Client: What surface of the target does this binder cover?

Consultant: A stretch of strands and the neighbouring loops and helices on an HTH cro/C1-type domain-containing protein from Listeriaceae. Every structure and outcome here is predicted, not measured.

Client: The target sequence is: MIHSTRGGITKRMAKIIFVKDEQNEFQAYDFLQNLIVEEPLMATLVFQGLLQLETAETRKLSTGKQILPDVHLIIGKSQAYSLQTTRIETTVDQPIQEMKAHFKDKNCRLIYFTAFSGDETYYCFVKGYFKDKNPFTDQMGSYREEAKRVFLRRIDAETSIGNSEYQFETLKNQALENEGIAHYLESFSASLGKYIFAKRMEKKWSQMDLALKSDLSPVIIGRLEAGDPDLTLRMYQKVCTVLGVKTTFSVD

The starting design, a helical minibinder, is: MSATERLMKWAREVAENAIKDAYEDAKFMTPAGFKKELVQAEMNLFLGFKEVLKKYKKAGLPDEEIEKLDDEFIKIVRKISKKYEKKYKKYISQ

Modelled complex:
């Protein structure tokens, strides 16, 4: 007699969707379209993070608490290029999250929330923007409050019917039309980084946990998951061995 | 509450949020990188407040009062920074 199905945390892919803001616009989608054109290096990091987020469901505990995926990517020795996801809402019932991407003096923010429809996880993106250096004109607080209101009013309606114009797959294909973005995201190291992240999530390990088990630093794990090409094949192999990530190669 | 009292209440809230955000990022930085980030966050606060004060000057606030408010804001930022330094001491690697 078996009462647990496959170990509790599902291996199902999550879905990224774009929801209307309070101006009735798919503003996060439009922001990402513009990012592809205007800031392709930033877009590369953001899309690596979004592709990882698709591989990780949010676990909902019996208490109602949500265990959110921890995406944390670092490119370069100086850590001048990084992305992370954080919970920004302090109330226990509202999973408002932010994807933060940093490069030099540019700071990109994407605000989203987690929703469920049946056993499906949805990451619902509301706003995308560059954080203003002037804190007196910065819109972060306003956009966070807007995302909370959107969450409270529209969660189930937005997850039931997709809009064919505003699908993540369409946006992903647009990003891959950029030669530089495609070269990075489809690279061997970036592809391995996505599998490393997905397997780490499956095992319910932090980056620190994986670092300790593979005798590496947490910063190196963040660089591996980002697909940093300056890391050695030995480092990738160590982590893949620890995680049980198997690679196969074919030649055509 | 006077217009300048409302201004300083709002300015305190802006400073609180900006400094808290910088300290939350510290969990992912070296101590040297964090120090640089905190200095930049404080500079952005001071420069941003000076831009706000230009609007009050244009509306007729005397230069002596403008300087007083600017000095008061510097003290507010330093007080907030000390508060968060103590609060986040355990999370900041030396």
């Amino acid at each position: 007699m078996i009462h647990s199905t496959r170990g509790g945390i599902t291996k199902r892919m999550a879905k990224i969707i774009f929801v209307k803001d309070e101006q009735n616009e798919f503003q996060a989608y439009d922001f990402l379209q513009n990012l592809i054109v205007e800031e392709p290096l930033m877009a590369t990091l953001v899309f690596q993070g979004l592709l990882q987020l698709e591989t990780a469901e949010t676990r909902k505990l019996s208490t109602g608490k949500q265990i959110l995926p921890d995406v944390h990517l670092i490119i370069g020795k100086s850590q001048a290029y990084s992305l992370q996801t954080t919970r920004i809402e302090t109330t226990v019932d509202q999973p408002i999250q932010e994807m933060k991407a940093h490069f030099k003096d540019k700071n990109c923010r994407l605000i989203y929330f987690t929703a469920f429809s049946g056993d499906e996880t949805y990451y619902c993106f509301v706003k995308g923007y560059f954080k203003d250096k002037n804190p007196f004109t910065d819109q972060m607080g306003s956009y966070r409050e807007e995302a909370k209101r959107v969450f409270l009013r529209r969660i189930d309606a937005e997850t039931s019917i997709g809009n064919s114009e505003y699908q993540f797959e369409t946006l992903k294909n647009q990003a891959l039309e950029n030669e530089g973005i495609a070269h990075y995201l489809e690279s061997f190291s970036a592809s391995l980084g996505k599998y490393i992240f997905a397997k780490r999530m499956e095992k319910k390990w932090s980056q620190m946990d994986l670092a300790l088990k593979s005798d590496l630093s947490p910063v190196i794990i963040g660089r591996l998951e980002a697909g940093d090409p300056d890391l050695t094949l030995r480092m990738y192999q160590k982590v893949c061995t620890v995680l049980g990530v198997k690679t196969t190669f074919s030649v055509d | 509450m006077s217009a300048t009292e409302r201004l300083m209440k709002w300015a305190r809230e802006v400073a609180e949020n900006a400094i808290k955000d910088a300290y939350e990022d510290a969990k992912f930085m070296t101590p040297a990188g964090f120090k640089k980030e905190l200095v930049q966050a404080e500079m952005n606060l001071f420069l941003g407040f000076k831009e706000v004060l230009k609007k009050y000057k244009k509306a007729g606030l005397p230069d002596e009062e403008i300087e007083k408010l600017d000095d008061e804001f510097i003290k507010i930022v330093r007080k907030i920074s000390k508060k968060y330094e103590k609060k986040y001491k355990k999370y900041i690697s030396q």

Each round alters the best design so far, the baseline. What is the net effect of V14A with V52I?

Consultant: A predicted loss in binding. In the binder's first helix, Val14 rests against the target's loop residues Pro135 and Phe136; alanine reaches only Phe136. Ile52, in the second helix, keeps valine's contact with Phe136. Lost cover over the proline may be the cost.

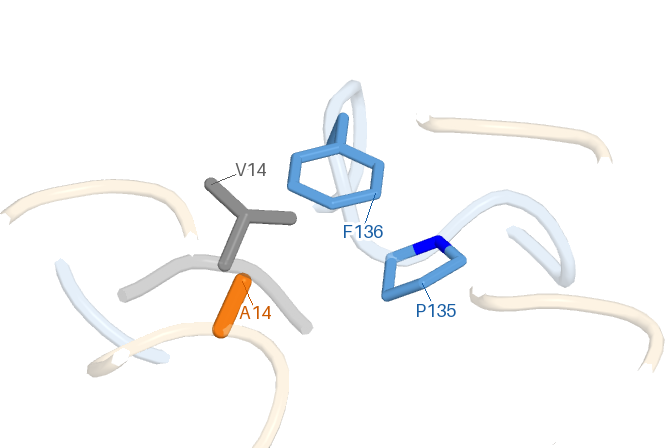
V14A beside the target's Pro135 and Phe136, with the old side chain gray, the new one orange and target residues blue. Only one of the repeated predictions is pictured each time, with dashes for its possible hydrogen bonds; the discussion ignores those that don't recur across predictions.

Client: Is the binder improved by G48T with F49W?

Consultant: It appears not; predicted binding worsens. In the second helix, Thr48 presses against the target's Asn134, Pro135 and Phe136, a loop that glycine only grazes, and Trp49 still meets Phe136. But binder Ala11 and Asn44 lose their contacts, suggesting the added bulk unseats neighbours.

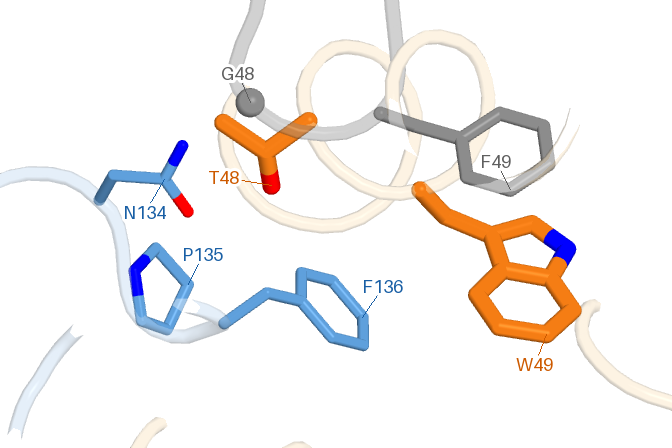
G48T and F49W with the target's Asn134, Pro135 and Phe136.

Client: Which way do L45Q and F49M shift affinity?

Consultant: Sharply downward, by prediction. Binder Leu45 normally covers the target's Pro135, and Phe49 its Phe136. The variant cannot be placed reliably, perhaps because a polar amide and a flexible chain make a poorer cradle for two rings.

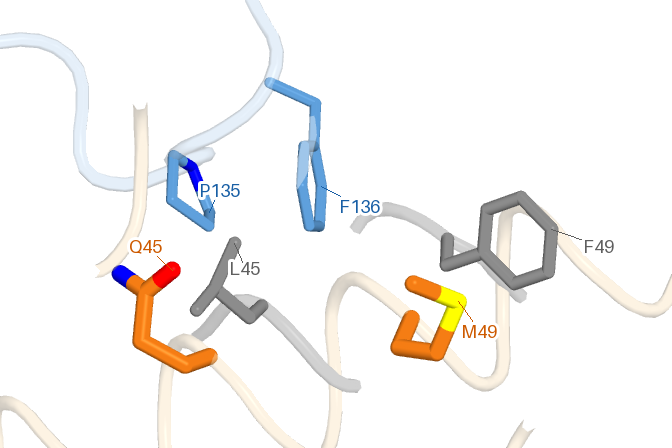
L45Q and F49M with the target's Pro135 and Phe136.

Client: Do D21T and L45I make a weaker binder?

Consultant: No, predicted binding is about unchanged. Asp21, in the first helix, forms a salt bridge with the target's Arg109 and touches Met140; threonine only brushes Arg109. Ile45 keeps leucine's hold on Pro135, and binder Ala18 gains contact there, possibly compensating. The starting design remains the baseline.

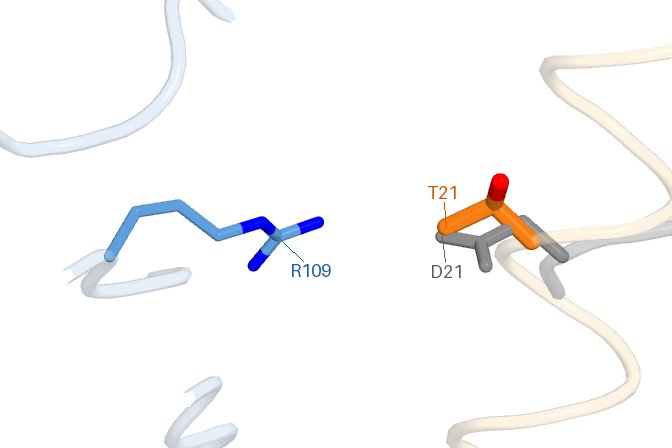
D21T near the target's Arg109, with the old binder laid onto the new pose.

Client: Would you expect V14L with F73L to destabilise the complex?

Consultant: Yes, likely severely. Binder Val14 and third-helix Phe73 both meet the target's Phe136, and no dependable binding arrangement emerges once they change. Enlarging one wall of that pocket while shrinking another may spoil its shape.

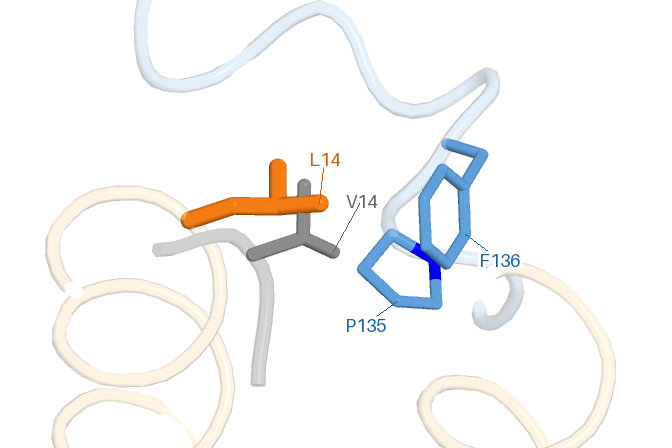
V14L with the target's Pro135 and Phe136.

Client: What is the net effect of D25S with K27V?

Consultant: A predicted gain, so this becomes the baseline. In the first helix, Ser25 trades aspartate's salt bridge to the target's Lys100 for hydrogen bonds to Gln84 and Lys100. Binder Asp21 gains a salt bridge to Arg144, though it also nears the like-charged Glu98. Loop position 27 has no lasting target contact either way. The rearranged polar network may explain the gain, but neither swap is isolated.

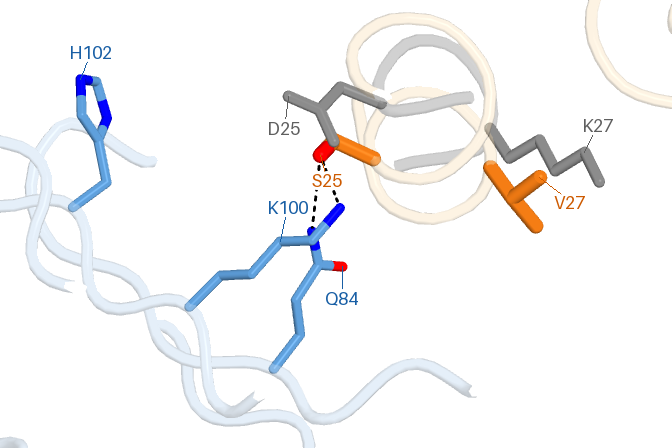
D25S and K27V with the target's Gln84, Lys100 and His102.

Client: Do E24K and F28N improve the binder?

Consultant: It appears not; predicted binding is far worse. First-helix Glu24 pairs with the target's Lys100, whereas lysine brings a positive charge near Lys100 and Arg87. In the binder's loop, Phe28 lies against the target's His72 and Gln84, while asparagine makes only glancing contacts. Charge repulsion and the lost ring probably both matter.

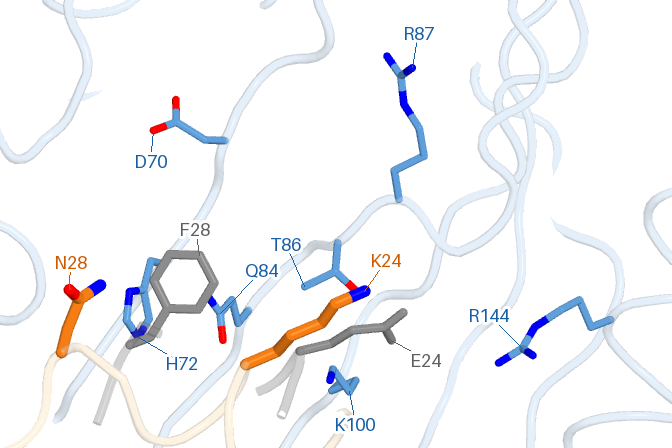
E24K and F28N among target residues including His72, Gln84, Arg87 and Lys100.

Client: Where does affinity go with A11Y and S25V?

Consultant: Likely far downward, with no trustworthy placement of the binder. Its Ala11 sits against the target's Phe136, where tyrosine may not fit, and valine lacks the hydroxyl that Ser25 offers to Gln84 and Lys100.

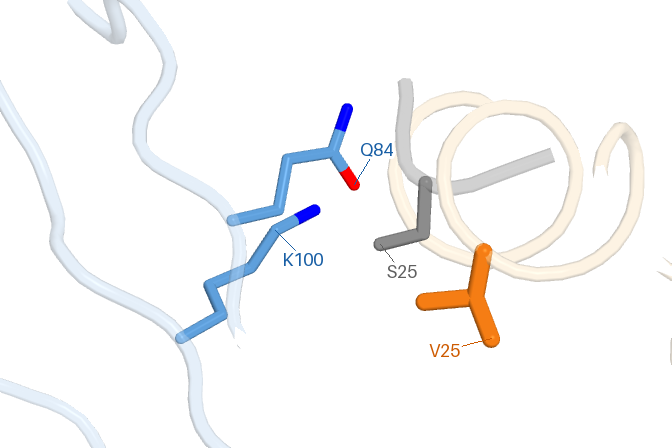
S25V with the target's Gln84 and Lys100.

Client: Do D21E and E24Q weaken binding?

Consultant: Yes, greatly, in the prediction. The longer Glu21 keeps salt bridges to the target's Lys100 and Arg109 but loses Arg144 and Met140. Neutral Gln24 gives up the pairing with Lys100, and the binder shifts. This suggests that both the amount and the placement of negative charge count.

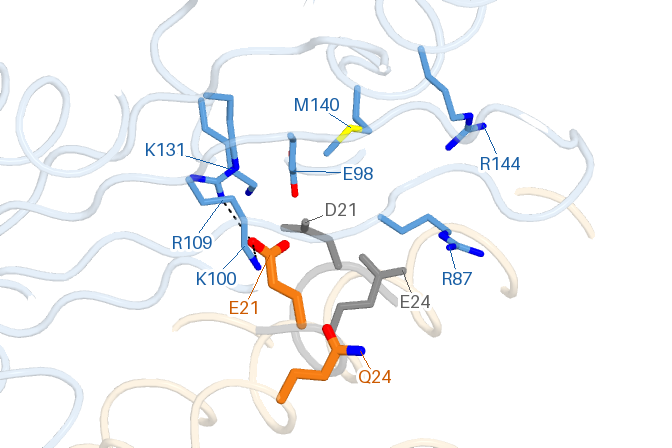
D21E and E24Q among target residues including Lys100, Arg109, Met140 and Arg144.

Client: Would D21S with F73I destabilise the complex?

Consultant: Yes, likely severely, leaving no credible model of it. Serine cannot make Asp21's salt bridges to the target's Lys100, Arg109 and Arg144, and isoleucine removes a ring beside Phe136. Since the earlier baseline tolerates Thr21 alongside Ile45, the lost charge may not be the whole cause.

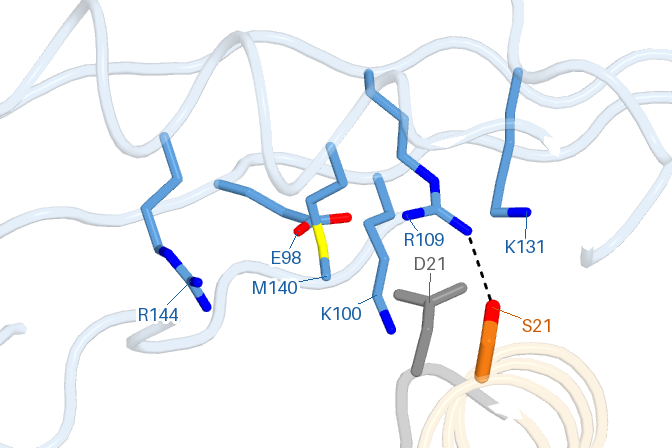
D21S among target residues including Lys100, Arg109 and Arg144.

Client: What is the net effect of W10M with L45F?

Consultant: A large predicted loss. First-helix Met10 still touches the target's Phe136, as tryptophan does, and Phe45 still touches Pro135. Binder Ser25 loses its hydrogen bond to Lys100, but the contacts do not explain so large a drop.

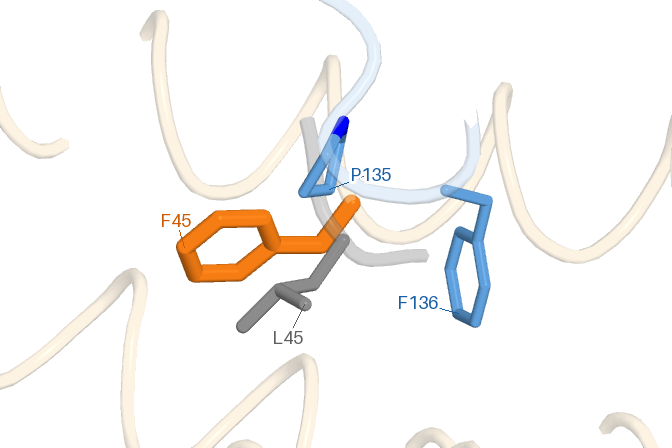
L45F with the target's Pro135 and Phe136.

Client: Is the binder improved by D21Y with G48F?

Consultant: It appears not; predicted binding is far worse, and the binder finds no convincing position. One ring replaces the acid facing the target's basic cluster, and the other replaces a glycine beside Asn134 and Phe136. Either may be too bulky.

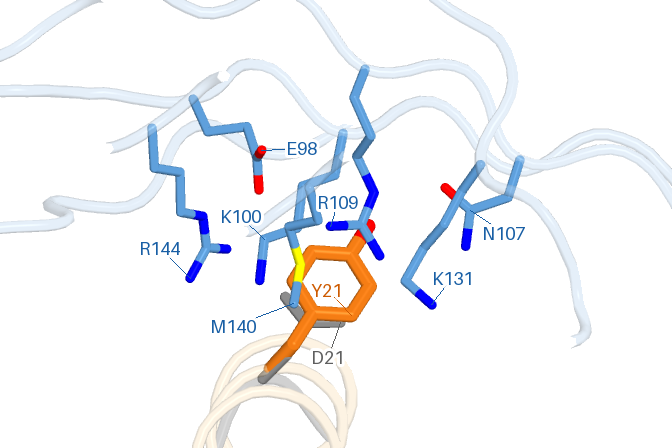
D21Y among target residues including Lys100, Arg109 and Arg144, with the variant laid onto the earlier design's pose.

Client: Which way do L45F and G48H move affinity?

Consultant: Likely steeply downward. Phe45 stays on the target's Pro135, and His48 adds contact along Asn134 to Phe136. Yet the binder moves, its Ala11 leaving Phe136 and its Asn44 leaving Lys133. As with Thr48, filling glycine's space seems to displace existing contacts.

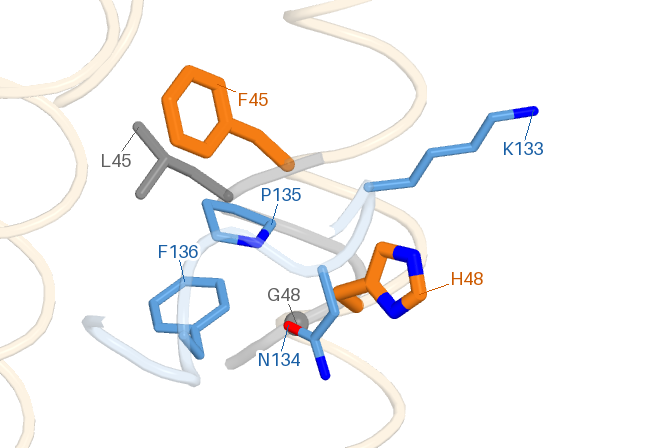
L45F and G48H with the target's Lys133, Asn134, Pro135 and Phe136.

Client: Do F28Y and L45E make a weaker binder?

Consultant: Yes, weaker by prediction. Tyr28 keeps the target's His72 but loses Gln84, and binder Ser25 lets go of Lys100. Glu45 still reaches Pro135, though a charged group probably suits that nonpolar ring less than leucine does.

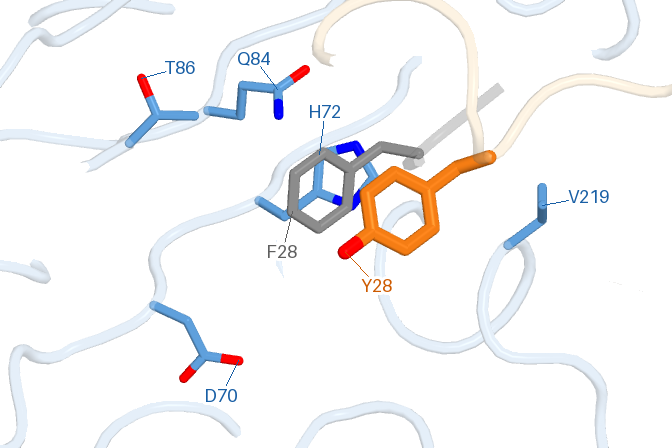
F28Y among target residues including His72 and Gln84.

Client: Would you expect A18G with G48E to destabilise the complex?

Consultant: Yes, it is likely destabilised. Gly18 loses alanine's light touch on the target's Pro135 and may loosen the first helix. Glu48 gains a hydrogen bond to Asn134 and lies along that loop, but the binder shifts: its Ala11 leaves Phe136, and its Asp21 leaves Met140 and Arg144.

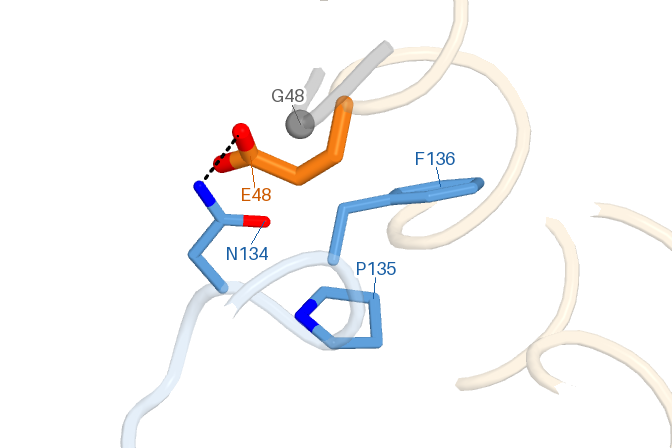
G48E with the target's Asn134, Pro135 and Phe136.

Client: What is the net effect of A18Y with G33E?

Consultant: A predicted gain, and both swaps are kept. Where Ala18 only skims the target's Pro135, tyrosine lies against Pro135 and Lys131 and hydrogen-bonds to the backbone of Lys133. Binder Phe28 also gains a backbone hydrogen bond to Gln79. Second-helix position 33 has no lasting target contact before or after. Tyrosine's ring and hydroxyl are the plausible explanation, though the swaps come together.

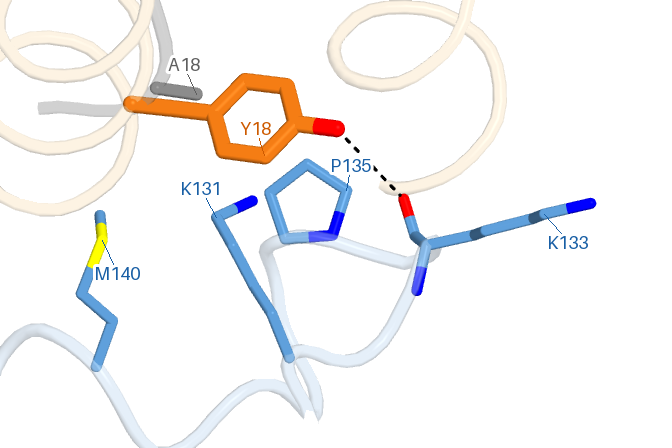
A18Y with the target's Lys131, Lys133, Pro135 and Met140.

Client: Which design comes out best overall?

Consultant: That one, carrying A18Y, D25S, K27V and G33E. It is predicted to bind far better than the start, with a confidently modelled interface. Its sequence is: MSATERLMKWAREVAENYIKDAYESAVFMTPAEFKKELVQAEMNLFLGFKEVLKKYKKAGLPDEEIEKLDDEFIKIVRKISKKYEKKYKKYISQ

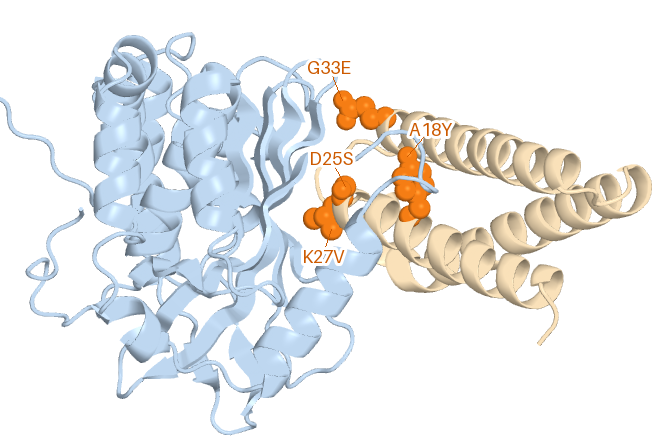
The final complex, with the target pale blue, the binder pale orange and side chains that differ from the start as orange spheres.

Client: So what does this target want from a binder?

Consultant: The predictions favor a snug nonpolar pocket around the target's Pro135 and Phe136, built from binder Trp10, Ala11, Val14, Leu45, Phe49, Val52 and Phe73. Isoleucine appears tolerable at 45, glycine is preferred at 48, and tyrosine at 18 extends the contact to the target's Lys131 and Lys133.

They also favor binder Asp21 and Glu24 facing the basic cluster of Lys100, Arg109 and Arg144, and Phe28 against the target's His72 and Gln84. A small polar serine at 25 fits too, although its hydrogen bonds do not persist in the final model.

They disfavor resizing the pocket's side chains, adding bulk at 48, putting polar groups at 45 and removing or reversing the charge at 24. Because every round pairs two swaps, these preferences are inferences about individual positions.